Biochemist: What stands out at this site on the bacterial DNA-cytosine methyltransferase?

Structural biologist: A glutamate on the target's last helix, which our nanobody meets with both an aromatic ring and a hydrogen bond. Every structure and outcome here is a model's prediction; nothing has been measured.

Biochemist: The target sequence is: MGFLFNDPYSKENRRKLRKNQTQAEQKIWSRLKGKNLGFKFFRQYSVGKYILDFYCPKKRLAVELDGGHHLEESHQEYDKMRSFYLQSKNIRVLRFWNNDVLKNPTLILERIVEELNNPS

The starting nanobody is: QVQLVESGGGLVQAGGSLRLSCAASGFTFSIIGTRWYRQAPGKEREWVAAIFKSSGNTYYADSVKGRFTISRDNAKNTVYLQMNSLKPEDTAVYYCNVFSLNPNLFVQEYWGQGTQVTVSA

Structural biologist: That glutamate is target E114. Numbering is sequential along each chain, with no antibody scheme, and residues are the nanobody's unless we call them the target's.

Biochemist: The starting sequence is our working design, and round one tries F52I and F99W. F52 in CDR2 rests on target E114, and F99 in CDR3 on target N117. Is the change favourable?

Structural biologist: No, it's predicted to be unfavourable. The model can't place the variant reliably, so explanations are guesses. Isoleucine lacks the flat ring, and tryptophan may be too large.

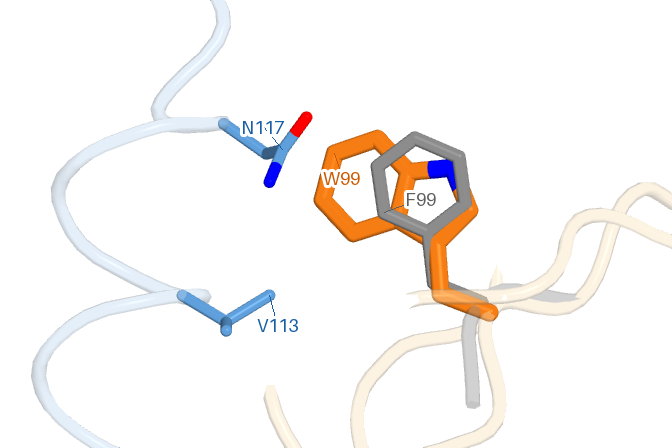
F99W near target V113 and N117, overlaid on the earlier pose, with the old side chain gray, the new one orange and target residues blue. Each close-up shows one of several predicted models, with close polar atoms joined by dashes; some don't hold up in repeat predictions, and the text doesn't count them.

Biochemist: Next come R35Q and F52L. R35 in CDR1 grazes target N117, while F52 lies against target E114. How does the bound state respond?

Structural biologist: It's predicted to be destabilised, with no dependable pose. Removing the ring at 52 may matter, but a positive charge goes too.

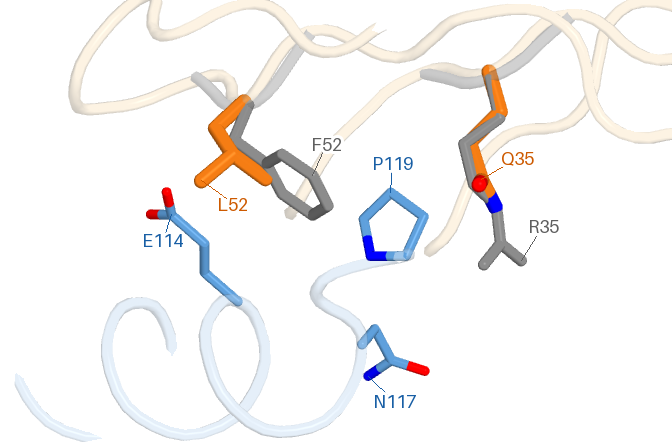
F52L and R35Q overlaid on the earlier pose, near target E114, N117 and P119.

Biochemist: What happens with F52M, L105Y and F106W? F52 meets target E114, and in CDR3, L105 leans on target R31 and F106 on target N36.

Structural biologist: Predicted binding deteriorates, and the placement is uncertain. Flexible methionine may replace a rigid ring poorly, or the larger aromatics may crowd CDR3.

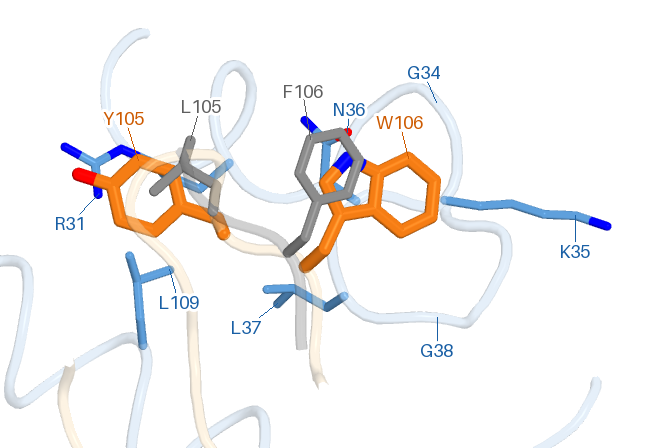
L105Y and F106W overlaid on the earlier pose, near target R31, N36 and L37.

Biochemist: Is L105E with V107W expected to lose grip? L105 touches target R31, and V107 in CDR3 nestles against target L37 and V113.

Structural biologist: Yes, the modelled grip loosens, and no convincing complex emerges. Glutamate could in principle pair with arginine, but it sacrifices a hydrophobic side chain, and tryptophan may overfill valine's spot.

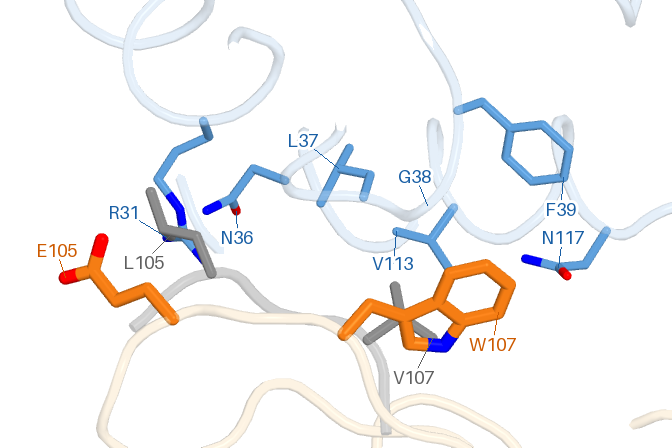
V107W and L105E near target R31, L37 and V113.

Biochemist: Would S30T, A50S and V107W improve our hit? S30 in CDR1 hydrogen-bonds to target E110, A50 in CDR2 brushes target P119, and V107 contacts target L37 and V113.

Structural biologist: No, it's a predicted setback, without a trustworthy pose. The other mutations are mild, so I suspect the tryptophan, though it isn't isolated.

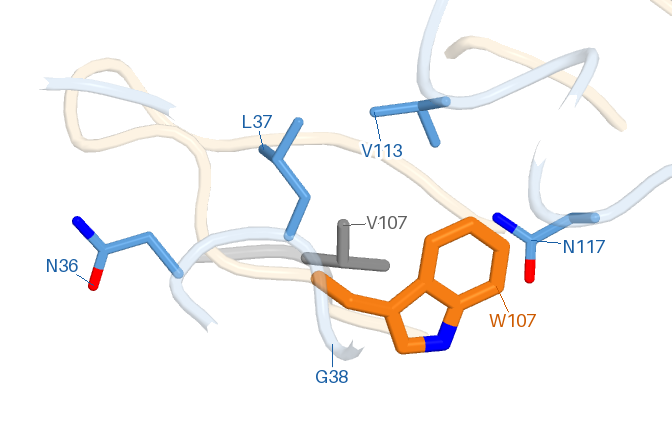
V107W overlaid on the earlier pose, near target L37 and V113.

Biochemist: Is the variant with R35E, F99R and F106N predicted to bind less well? R35 skims target N117, F99 presses on it, and F106 covers target N36.

Structural biologist: Yes, less well by prediction, and the model finds no firm placement. Replacing aromatics with polar groups removes packing surface, and the charge changes may unsettle the nanobody itself.

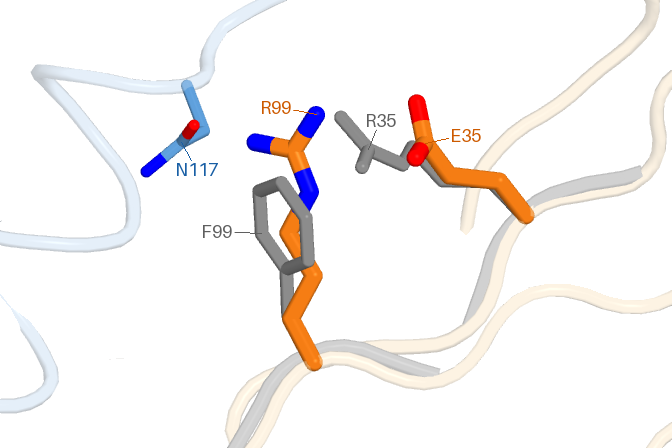
F99R and R35E overlaid on the earlier pose, near target N117.

Biochemist: Are I32V, S54D and F106P favourable? I32 in CDR1 sits on target E110 and V113, S54 in CDR2 just reaches target L107 and E110, and F106 meets target N36.

Structural biologist: They come out unfavourable in the model, with the pose unresolved. Aspartate may repel the nearby glutamate, valine offers less surface, and proline could distort CDR3.

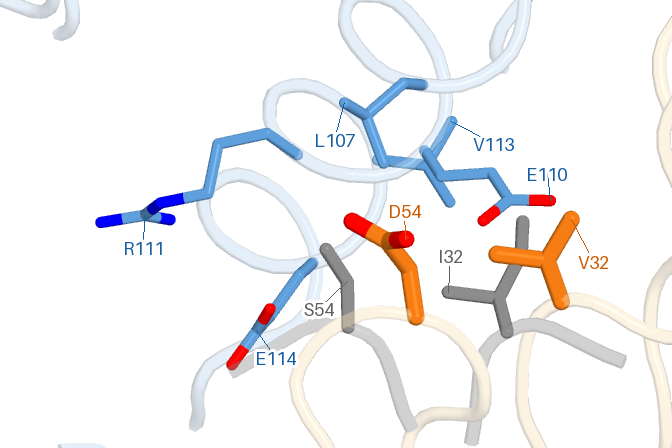
I32V and S54D near target E110, V113 and E114.

Biochemist: How do A50L, F99W and L101I affect the bound state? A50 lightly touches target P119, F99 contacts target N117, and L101 in CDR3 meets target L109.

Structural biologist: The computed complex is destabilised and its geometry doubtful. Added bulk at 50 or 99 could interfere, as could isoleucine's branching next to the backbone.

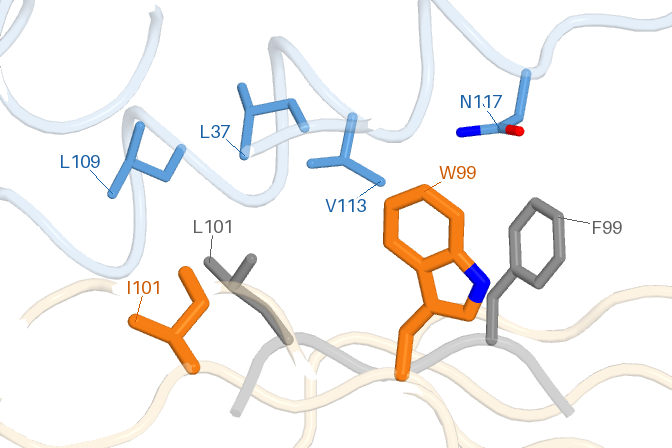
L101I and F99W near target L109, V113 and N117.

Biochemist: What about F99Y, L105V and F106W, whose original residues touch target N117, R31 and N36 respectively?

Structural biologist: Binding is expected to deteriorate, again without a credible pose. Valine shortens the reach at 105 while both aromatics grow; any of these could spoil the fit.

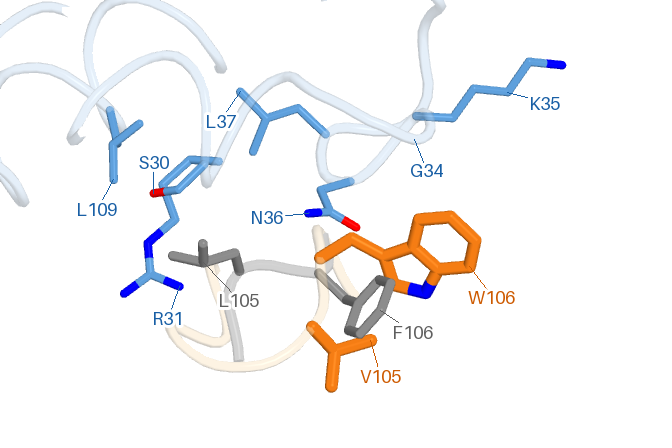
L105V and F106W near target R31, N36 and L37.

Biochemist: Would N57Y, L101D and L105S loosen the modelled grip? N57 in CDR2 grazes target E114, L101 lies on target L109, and L105 on target R31.

Structural biologist: Yes, the predicted grip loosens, and no pose is secure. Making both leucines polar plausibly strips CDR3 of its hydrophobic hold.

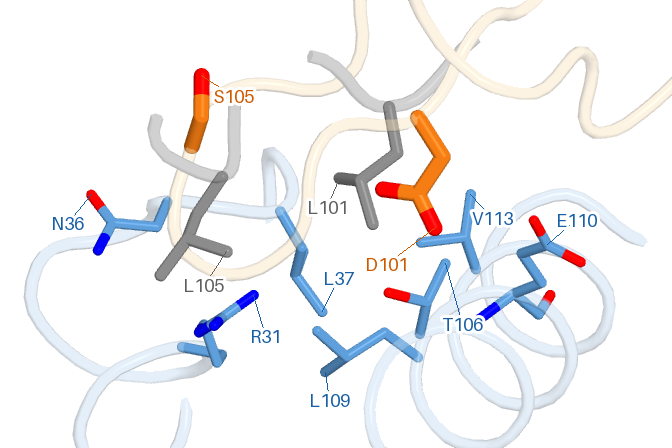
L105S and L101D overlaid on the earlier pose, near target R31, L109 and E110.

Biochemist: Would F99L, S100V and V107L improve the hit? F99 meets target N117, S100 has no consistent partner, and V107 touches target L37 and V113.

Structural biologist: Yes, it's a predicted improvement, and becomes the working design. Both leucines keep their predecessors' partners, V100 still has none, and F52 now also reaches target N117. Leucine may fill the hydrophobic spot at 107 better, but the mutations share the credit.

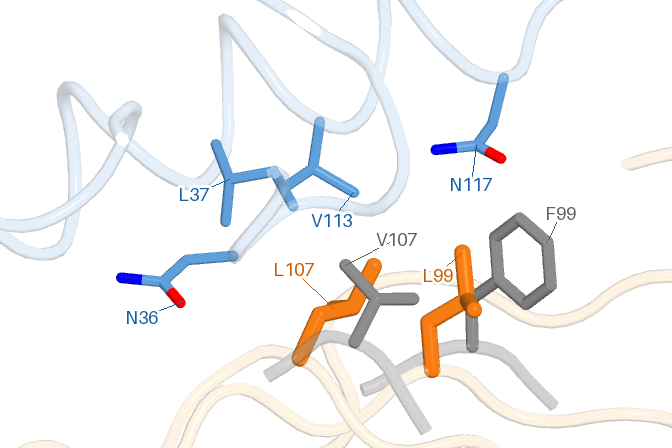
V107L and F99L near target L37, V113 and N117.

Biochemist: Is S54P with Y59S predicted to bind less well than that? S54 now hydrogen-bonds to target E110. Y59 in CDR2 bonds to target E114 and packs against it and target N118 and P119.

Structural biologist: Yes, predicted binding is weaker, with no reliable placement. Proline has no hydroxyl to offer, and serine probably can't span the surface that tyrosine covers.

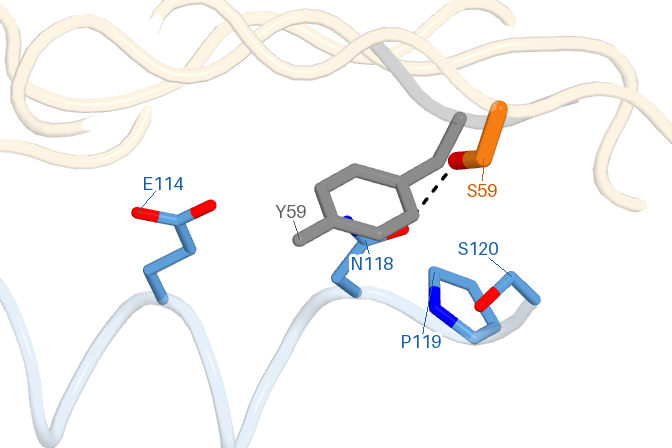
Y59S near target E114, N118 and P119.

Biochemist: Is S30H with L107W favourable? S30 currently has no steady contact, and L107 sits against target L37 and V113.

Structural biologist: No, the prediction is unfavourable and the pose uncertain. Tryptophan at 107 recurs in losing variants, suggesting limited room, though histidine could contribute.

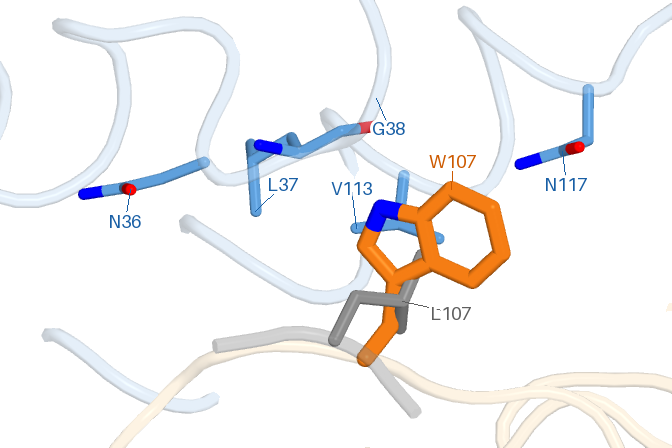
L107W near target L37, V113 and N117.

Biochemist: What do I32P and G33A in CDR1 do to the bound state? I32 rests on target E110 and V113, while G33 makes no lasting contact.

Structural biologist: It's predicted to be greatly stabilised, so both mutations join the working design. P32 keeps the same partners and A33 gains none. S30 regains its bond to target E110, K53 packs on that glutamate, and F52 reaches target N118. The hydrogen bonds from S54 and Y59 go, as does L99's contact with target N117. Proline and alanine both restrict the backbone, so I infer that CDR1 is better held in shape.

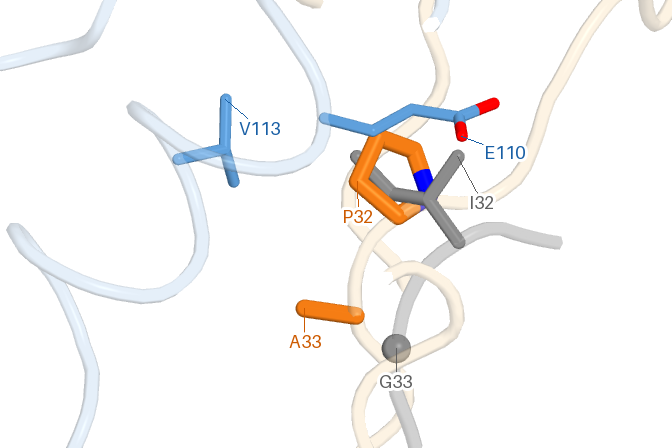
I32P and G33A near target E110 and V113.

Biochemist: What happens with S55Y and N104G? S55 in CDR2 bonds to target E114 through both side chain and backbone, and N104 in CDR3 has a backbone hydrogen bond with target R31.

Structural biologist: Predicted binding deteriorates sharply. Y55 gives up those bonds and leans on target R111, while G104 scarcely reaches target R31. L105 loses its packing on target R31 and P105 and its backbone bond to target N36. S54, N57 and Y59 pick up target E114, apparently without compensating. Glycine may loosen CDR3, or tyrosine may shift the whole nanobody.

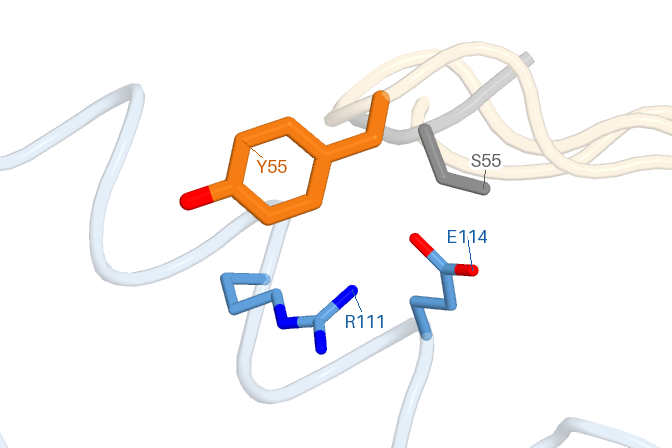
S55Y near target R111 and E114.

Biochemist: Is the variant with S55L, N57S and Y59F expected to lose grip? S55 bonds to target E114, N57 brushes it, and Y59 covers target N118 and P119.

Structural biologist: No, the modelled grip stays about the same, and we keep the working design. L55 retains the backbone bond and packs on target R111 and E114. S57 bonds to target E114, perhaps replacing the lost hydroxyl at 55. F59 keeps tyrosine's packing, and L101 adds contact with target E110.

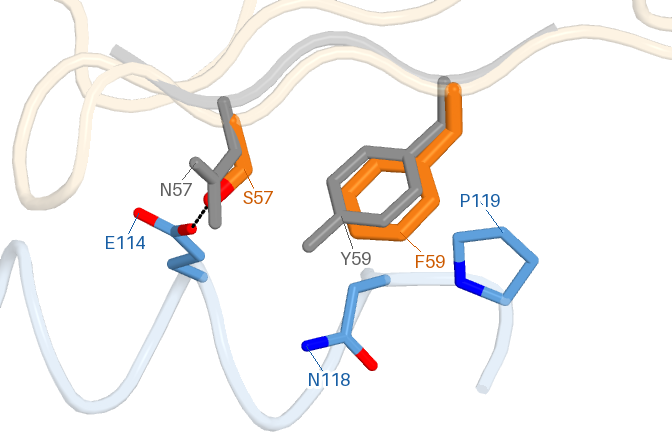
Y59F and N57S near target E114, N118 and P119.

Biochemist: Would S30A, S55W and N57R improve the hit? S30 bonds to target E110, S55 bonds to target E114, and N57 grazes target E114.

Structural biologist: No, it's a large predicted setback, with no believable pose. Hydroxyls facing both glutamates disappear and tryptophan may crowd the helix. Arginine's complementary charge doesn't rescue the variant.

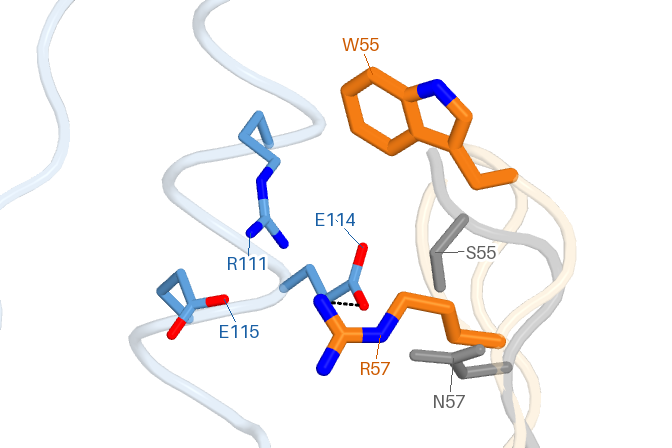
N57R and S55W near target R111, E114 and E115.

Biochemist: Which design comes out best overall?

Structural biologist: The one carrying I32P, G33A, F99L, S100V and V107L. It's predicted to bind far better than the start, with a confidently modelled interface.

Its sequence is: QVQLVESGGGLVQAGGSLRLSCAASGFTFSIPATRWYRQAPGKEREWVAAIFKSSGNTYYADSVKGRFTISRDNAKNTVYLQMNSLKPEDTAVYYCNVLVLNPNLFLQEYWGQGTQVTVSA

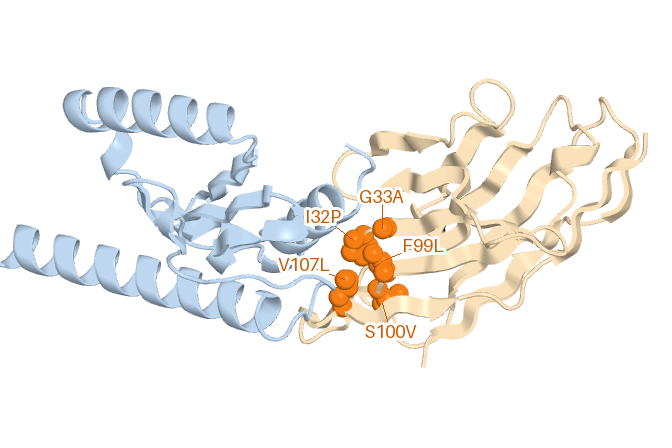
The final complex, with the target pale blue, the nanobody pale orange and side chains that differ from the start as orange spheres.

Biochemist: So what does this target want from a binder?

Structural biologist: The predictions favour polar partners for its glutamates: S30 and a salt bridge from K53 for target E110, and a serine at 55, or perhaps 57, for target E114. They favour rings at 52 and 59, covering target E114, N117, N118 and P119, with framework W47 also on that proline. In CDR1, they favour P32 together with A33, the proline lying against target E110 and V113.

In CDR3, they favour leucines at 101, 105 and 107 against the hydrophobic patch of target L37, L109 and V113, with F106 on target N36 and backbone bonds to target R31 and N36 intact. They discourage tryptophan at 107, large aromatics at 55 or 99, polar replacements for those leucines, and losing the ring at 52. The mutations always come in groups, so each preference for a single position remains an inference.